The target is an Rx N-terminal domain-containing protein from Mesangiospermae.

Target sequence: MDEVTQAVENLKKEWSQAVEQLEVCIAAIESCGKMGKGTEEAMSLPRLNGSAQDALQLLNALQCRLDLLAEQLPTFEEVQSGQATLGSWKEQYQRLRVNLRSANLQAKANIGKAAQEEV

Starting minibinder: MFEGFSEEELEIALRTVEALQALIDRADEFSEDDLEDAFVAIAQAAREAGPTEPMTDFRDELLAVYQGNDLEEIREELEELRRRIEEQMRRNRQ

Modelled complex:
Amino acid sequence: MDEVTQAVENLKKEWSQAVEQLEVCIAAIESCGKMGKGTEEAMSLPRLNGSAQDALQLLNALQCRLDLLAEQLPTFEEVQSGQATLGSWKEQYQRLRVNLRSANLQAKANIGKAAQEEV
Amino acid sequence: MFEGFSEEELEIALRTVEALQALIDRADEFSEDDLEDAFVAIAQAAREAGPTEPMTDFRDELLAVYQGNDLEEIREELEELRRRIEEQMRRNRQ
């Protein structure tokens, strides 16, 4: 396997790991306040959002690296496949941003409901 | 939060909040995505200026101010942060 092809495969692994990390953060944010412990869970939201944004920044960096490397792949078919992967990553990135926004709206709603149910 | 900040960190924090206030005052000039990108970029720049634990905590709070809140809520939270930073700076001079 040539050096550029190996670098692209390594980027794909990094991408998958960063997406998984981000999805864990999003799920944790979305569930904040559901168990009637809204004030305690609200204290974790800043850290969860910071971690989510760090993952988004890594995803952006990986997109930039793939954009540079895909043009250097040894065959036309591999260049086209790398560029298709980049397009897919951009779409997934935007969906994850929407999901993060939605998770925070849900967390706010959960915390507000929990506060009303307390005395 | 600001009790543990150095003078330099407080100055960075104040300028950061002021930049975010200016951004939010112009929010109608941006798409939702562009506004978020600008807000996040300003918050990240604060941490990059001094990547200490206090500045990371501050960056995290700014991101929490943005997410899940409407523009008026964001504006109110930014003004409260500004007030707290200025109060701490005043206390440190005494």

Every structure and outcome here is computed by a model, not measured in an assay.

## Trial 1: E36R and E61I

Should the binder with E36R and E61I be considered a gain-of-binding variant? No, it is predicted to bind far worse than the incumbent, the best design so far, which here is the starting sequence.

E36, on the binder's second helix, forms salt bridges with the target's R97 and R101, while E61, on the third helix, only grazes target P46. The variant cannot be placed reliably on the target. A positive arginine facing two others is a plausible cause, though this trial cannot separate the swaps.

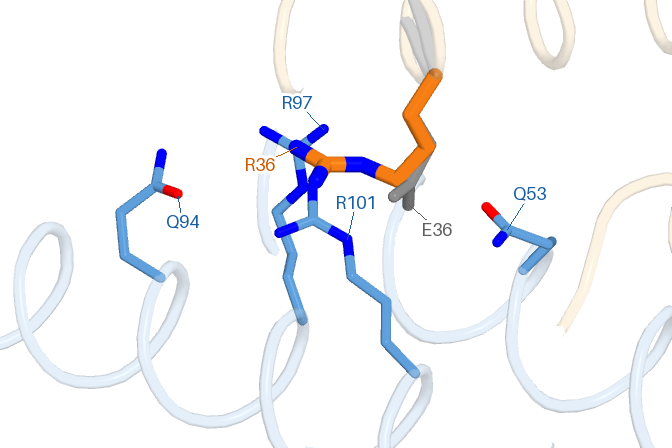
E36R near target Q53, Q94, R97 and R101, with the variant laid onto the earlier pose; the old side chain is gray, the new one orange and the target's residues blue. Only one of the repeated predictions is pictured each time, with dashes for its possible hydrogen bonds; a bond that most other predictions lack is treated as absent in the text.

## Trial 2: E36R and Q44H

What do E36R and Q44H do to target engagement? They probably weaken it greatly, and the incumbent stays.

Besides reversing the charge at binder position 36, this pair replaces Q44, a second-helix residue that hydrogen-bonds to target Q57. Again the model finds no trustworthy binding arrangement. E36R is common to both trials, which makes it the leading suspect and leaves the effect of histidine unknown.

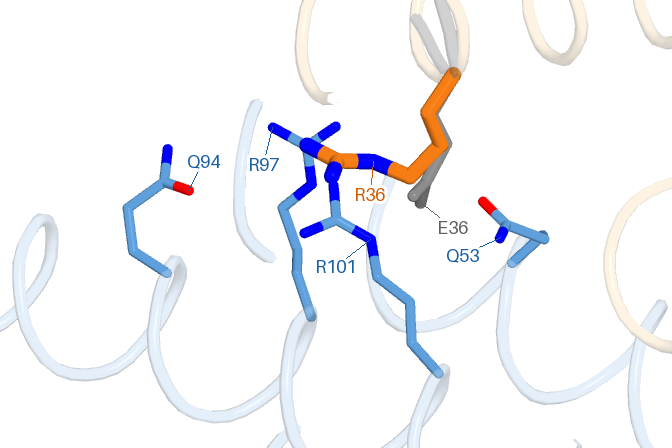
E36R, laid onto the earlier pose, beside target Q53, Q94, R97 and R101.

## Trial 3: A64S

Would the A64S variant be a stronger or a weaker candidate for binding? Stronger, the prediction suggests, and it becomes the incumbent.

Binder position 64, on the third helix, rests against target P46 as either alanine or serine. Serine stays small while adding a hydroxyl, but no new hydrogen bond to the target appears. The gain belongs to this one swap, though the contacts do not explain it.

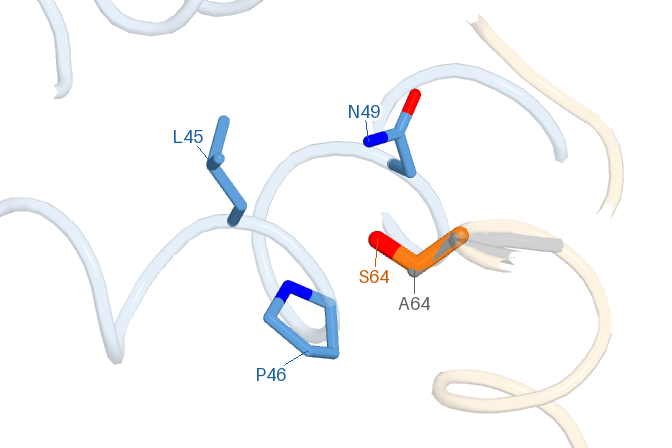
A64S with target L45, P46 and N49.

## Trial 4: F5Y

Does F5Y raise binding? It doesn't; predicted binding is about flat, and the swap is not kept.

F5 lies in a loop near the binder's N-terminus and makes no lasting contact with the target. Neither does tyrosine, so its extra hydroxyl presumably has nothing to offer the interface.

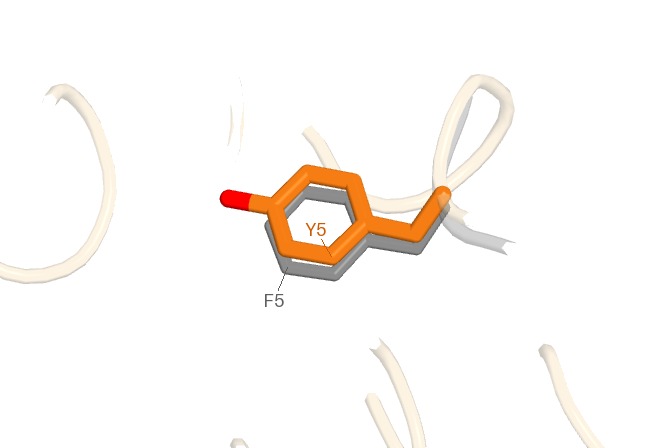
F5Y, with no target residue close enough to be drawn.

## Trial 5: Q44L and Q67N

Is the variant with Q44L and Q67N better, worse or the same as the incumbent? Far worse in predicted binding, so both swaps are dropped.

Binder Q44 only brushes target Q57 in the incumbent, and leucine sits more fully against it. On the third helix, Q67 lies against target N104; the shorter asparagine keeps that contact and adds a hydrogen bond to target N49. These apparent gains do not account for the loss, and either swap could be responsible.

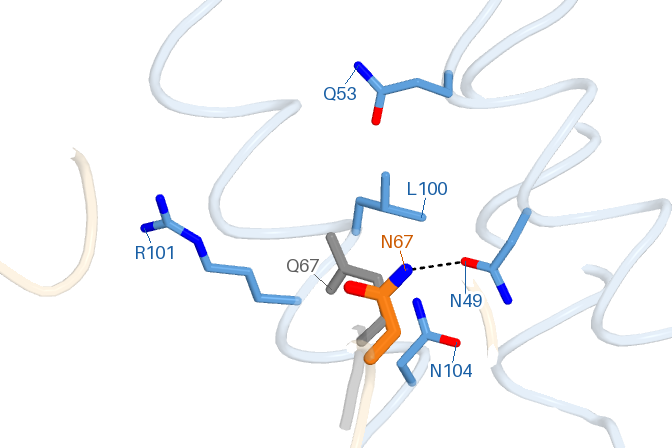
Q67N among target N49, Q53, L100, R101 and N104.

## Trial 6: D60V and E61V

Can a variant with D60V and E61V out-bind the incumbent? No, it is predicted to fall far short and is set aside.

Binder V60 touches target P46 as D60 did, while V61 loses the glutamate's faint contact with it. Elsewhere, binder E36 and Q67 gain hydrogen bonds to target Q53 and N104, and binder L63 leaves target N49. Valine branches close to the backbone and suits helices poorly, so two in a row may unsettle the third helix. Removing two negative charges near target R47 could also matter.

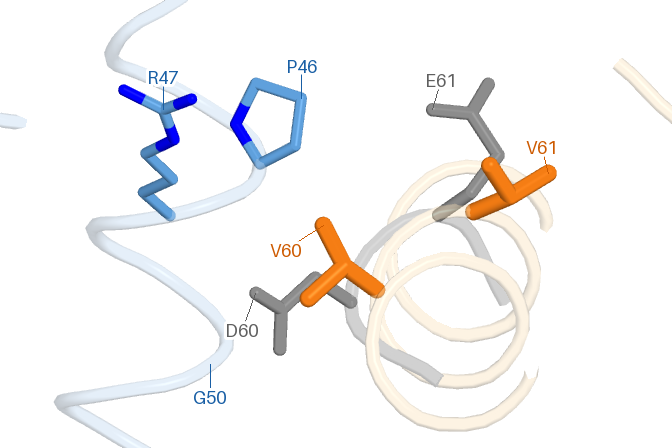
D60V and E61V beside target P46, R47 and G50.

## Trial 7: D37A and E73K

Do D37A and E73K make a gain-of-binding variant? No, they bring a large predicted loss, and the incumbent stands.

Binder D37, on the second helix, forms a salt bridge with target R97, and E73, on the fourth, forms one with target K108. Neither replacement holds a contact. Binder D33 and E36 also lose their bridges to target R101, although the backbone of binder S64 gains a hydrogen bond to K108. Alanine cannot pair with a charge and lysine would repel one, so the binder probably loses its grip at two separate points.

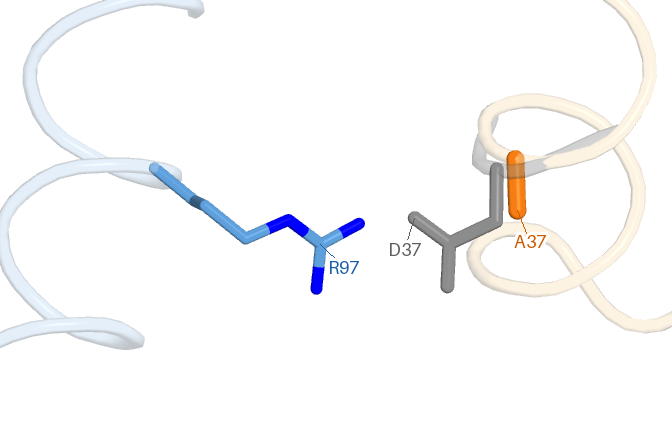
D37A opposite target R97.

## Trial 8: E32L and G68S

What is the consequence of E32L and G68S for target engagement? Probably stronger engagement, and both swaps join A64S in the new incumbent.

Binder E32, on the second helix, had a salt bridge with target R101, whereas leucine has no regular target contact. At the end of the third helix, S68 keeps glycine's backbone hydrogen bond to target K108.

The wider change centres on target R101. It loses its bridges to binder D33 and E36 as well, but now hydrogen-bonds to the backbone of binder Y66 and Q67. Q67 also settles against target L100, while binder L63 leaves target N49. The arginine may be better held by the end of the third helix, where backbone carbonyls can accept its hydrogen bonds. Which swap drives this is unresolved.

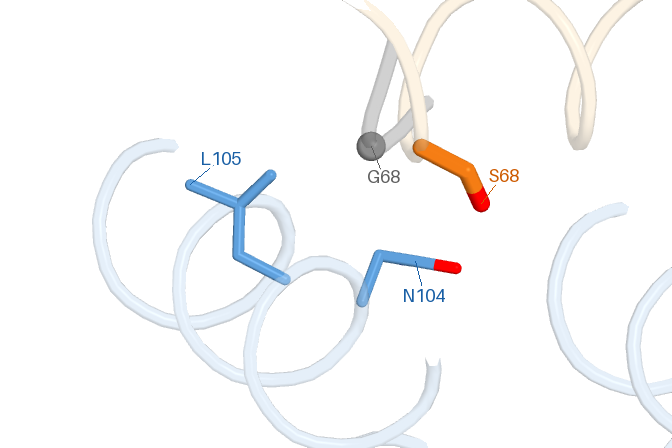
G68S near target N104 and L105.

## Trial 9: E61W and E73W

Would E61W and E73W make a stronger or a weaker candidate? Much weaker, by the model's estimate, so neither is carried forward.

Binder W61 makes fuller contact with target P46, but W73 merely skims target K108, where glutamate had a salt bridge. Target R101 loses its hydrogen bonds to the backbone of binder Y66, Q67 and N69, turning instead to binder L32 and E36. Added hydrophobic surface seems a poor exchange for these polar contacts.

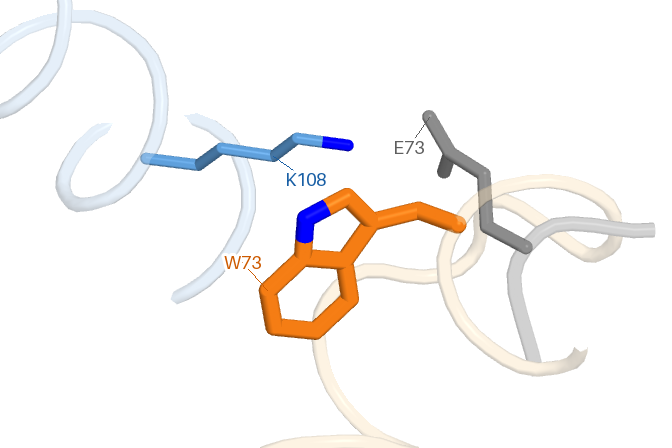
E73W beside target K108.

## Trial 10: D37N and D60E

Do D37N and D60E raise binding? They don't; they lower it in the prediction, and the incumbent holds.

Asparagine at binder position 37 has nearly the shape of aspartate but no charge, so the salt bridge with target R97 becomes an ordinary hydrogen bond. Binder E60 touches target P46 and R47 just as D60 did. The missing charge is the more visible explanation, although the longer side chain at 60 may contribute.

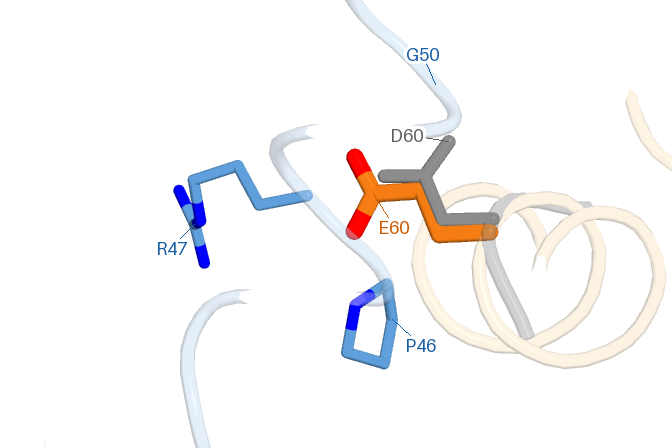
D60E with target P46, R47 and G50.

## Trial 11: Q67W

Is the Q67W variant better, worse or the same for binding? Far worse, according to the prediction, so glutamine stays.

Binder Q67 nestles against target L100 and N104 while its backbone hydrogen-bonds to target R101. Tryptophan touches all three, but that hydrogen bond disappears, as does the one from the backbone of binder Y66. The bulky ring may keep the arginine from its place at the helix end.

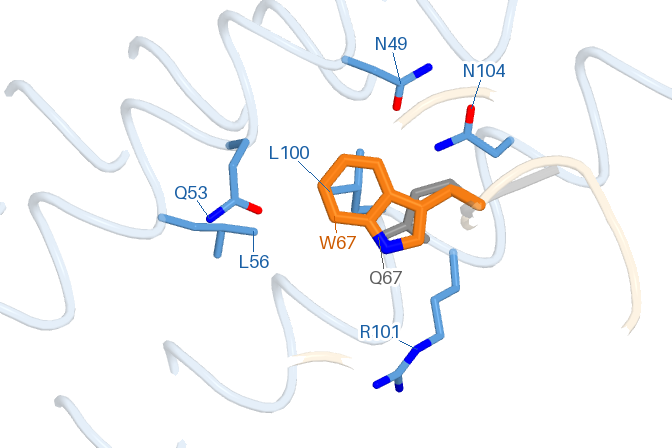
Q67W among target N49, Q53, L56, L100, R101 and N104.

## Trial 12: S68D and E73Q

Can the variant with S68D and E73Q out-bind the incumbent? No, its computed binding falls far short, and it is discarded.

Both of these binder positions lose their hold on target K108. D68 hardly reaches it, giving up the backbone hydrogen bond, and neutral Q73 cannot keep the salt bridge. The disturbance spreads: binder D33 and E36 lose their bonds to target R97, and binder Y66 loses its bond to target R101. New contacts from D33 to R101 and from binder R59 to target G50 apparently do not compensate. A new acid at 68 does not seem to replace the one at 73.

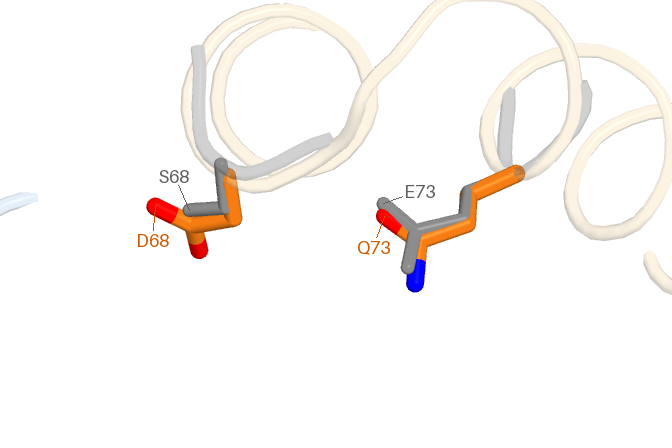
S68D and E73Q, with the old binder laid onto the new pose and no target residue close enough to be drawn.

## Trial 13: Q67H

Does Q67H count as a gain-of-binding variant? No, it is expected to lose a great deal of binding, and the incumbent is unchanged.

Histidine at binder position 67 still lies against target L100 and N104, and binder L63 regains target N49. However, the backbone hydrogen bond from 67 to target R101 is lost, as it was with tryptophan. With the shorter asparagine also part of an earlier losing pair, the site appears to need glutamine's combination of length and flexibility.

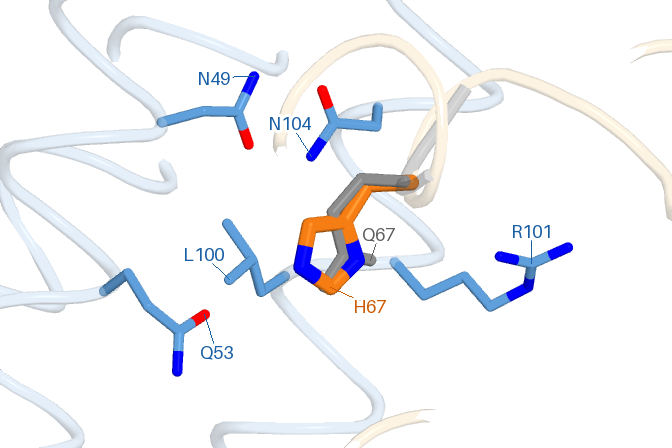
Q67H among target N49, Q53, L100, R101 and N104.

## Trial 14: E36W

What does E36W mean for target engagement? Probably much weaker engagement, so the swap is not adopted.

In the incumbent, binder E36 forms a salt bridge with target R97. With tryptophan there, the model cannot settle on a convincing complex. This swap stands alone and adds no positive charge, so repulsion is not required for the loss seen with E36R. Removing the acid may be enough, though both replacements are also larger.

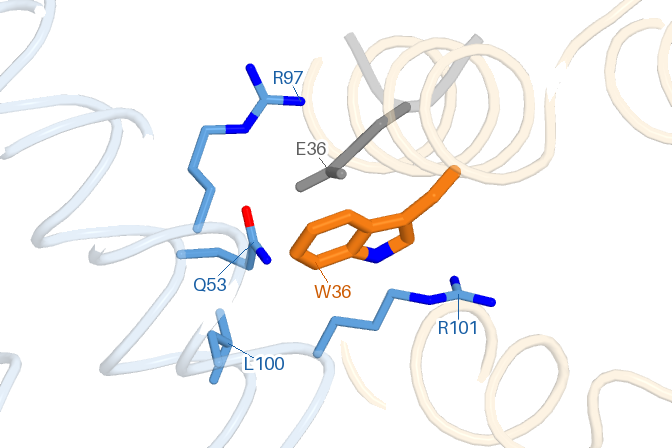
E36W near target Q53, R97, L100 and R101.

## Trial 15: D37S and N69Q

Would the variant with D37S and N69Q be a stronger or a weaker candidate? Far weaker, the model suggests, and the incumbent remains.

Binder S37 keeps only a hydrogen bond to target R97 in place of the salt bridge. N69, in the loop after the binder's third helix, hydrogen-bonds to target K108 and, through its backbone, to target R101. The longer glutamine instead bonds to the backbone of R101 and leans on target L105.

R101 leaves the backbone of binder Y66 and Q67 for binder L32, D33 and E36, and Q67 loses target L100. This resembles the arrangement before trial 8, which may add to the cost of neutralizing position 37.

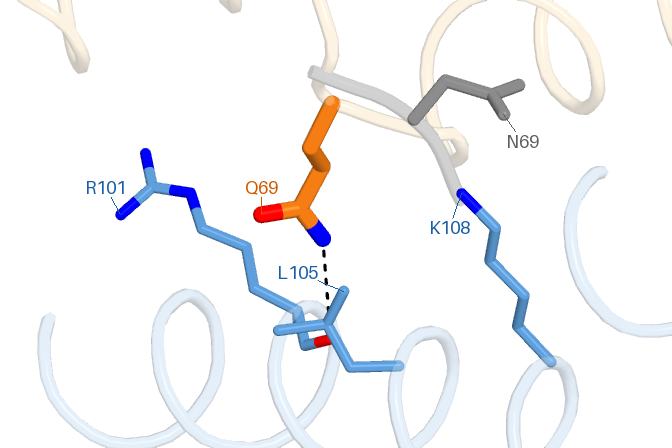
N69Q with target R101, L105 and K108.

## Trial 16: D33Q

Does D33Q raise binding? It doesn't; modelled binding is essentially flat, so the incumbent keeps aspartate.

Binder D33 rests against target R97 and hydrogen-bonds to it through the backbone. Glutamine preserves that bond and adds one to target Q94, with no evident benefit. Unlike its neighbours E36 and D37, this acid has no salt bridge in the incumbent, which probably explains why its charge is dispensable.

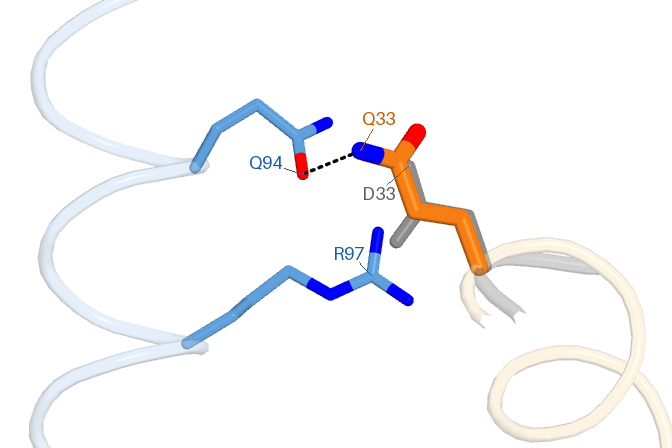
D33Q beside target Q94 and R97.

## Trial 17: D33E and Q44Y

Is the variant with D33E and Q44Y better, worse or the same as the incumbent? Better in predicted binding, and it takes over with both swaps.

Binder E33 retains the backbone hydrogen bond to target R97. Position 44 changes more: where glutamine only brushed target Q57, tyrosine lies against Q53 and Q57 and hydrogen-bonds to both the side chain and the backbone of target D54. A broad ring tipped with a hydroxyl suits this polar stretch of helix. Tyrosine is the likelier source of the gain, but neither swap is tested alone.

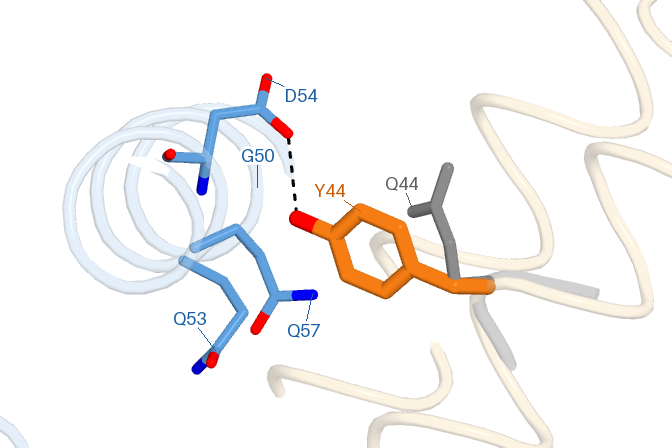
Q44Y with target G50, Q53, D54 and Q57.

## Trial 18: E33V and Y66R

Can a variant with E33V and Y66R out-bind the incumbent? No, it is predicted to fall far short, and both swaps are rejected.

Binder V33 loses the backbone hydrogen bond to target R97 that aspartate, glutamine and glutamate all maintain. Binder R66 keeps tyrosine's backbone bond to target R101 but puts a positive charge close to that arginine. The lost bond, the repulsion or both could explain the drop.

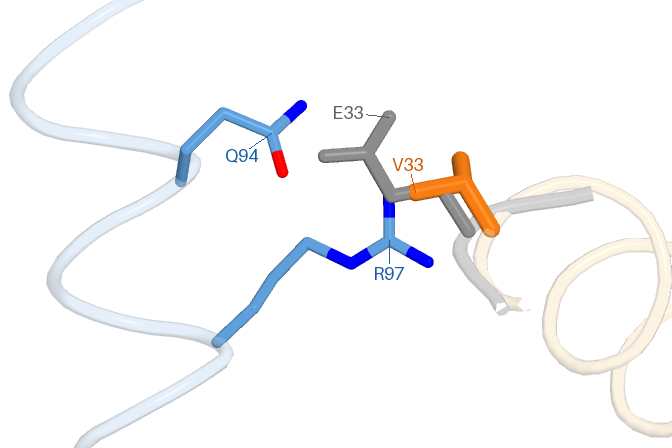
E33V near target Q94 and R97.

## The best design

Which design comes out ahead? The incumbent from trial 17, carrying E32L, D33E, Q44Y, A64S and G68S. It is predicted to bind far better than the starting design, with a confidently modelled interface.

Final sequence: MFEGFSEEELEIALRTVEALQALIDRADEFSLEDLEDAFVAIAYAAREAGPTEPMTDFRDELLSVYQSNDLEEIREELEELRRRIEEQMRRNRQ

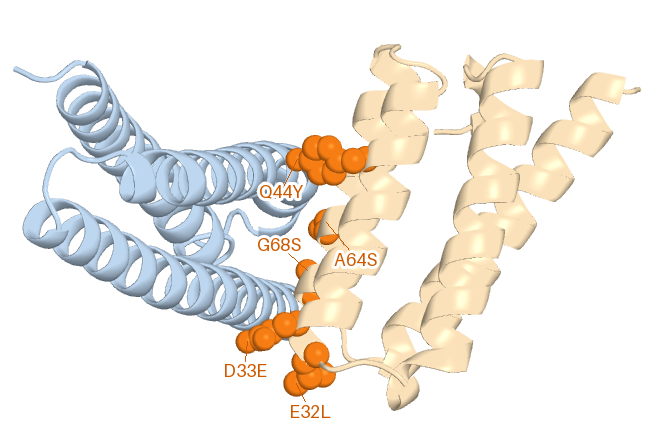
The whole final complex, with the target pale blue, the binder pale orange and the side chains that differ from the start as orange spheres.

## What the target wants

What do the predictions favor in a binder? First, they favor acids facing the target's positive residues: binder E36 and D37 at R97, and E73 at K108. Every variant that replaces one of these ranks lower, though only position 36 is tested alone. Binder position 33 reaches R97 through its backbone and accepts aspartate, glutamate or glutamine.

Second, they favor backbone hydrogen bonds from binder positions 66, 67 and 69 to target R101, and from 68 to K108. The best design has leucine at 32, tyrosine at 66, serine at 68 and asparagine at 69. Glutamine at 67, against target L100 and N104, is the best-supported side chain in this stretch.

Third, they favor close contact along the target helix from P46 to Q57. Binder Y44 supplies a ring and hydrogen bonds, and a small serine at 64 sits beside P46 along with D60. Binder V40 and L63 meet target Q53, and R59 pairs with target D54, though these three are never varied.

The predictions argue against rings at 67, bulk at 36, and positive charges facing the target's arginines or K108. Variants with valine at 33, or at 60 and 61, also fare poorly. Extra contacts seem to help only when the bonds to target R97, R101 and K108 survive.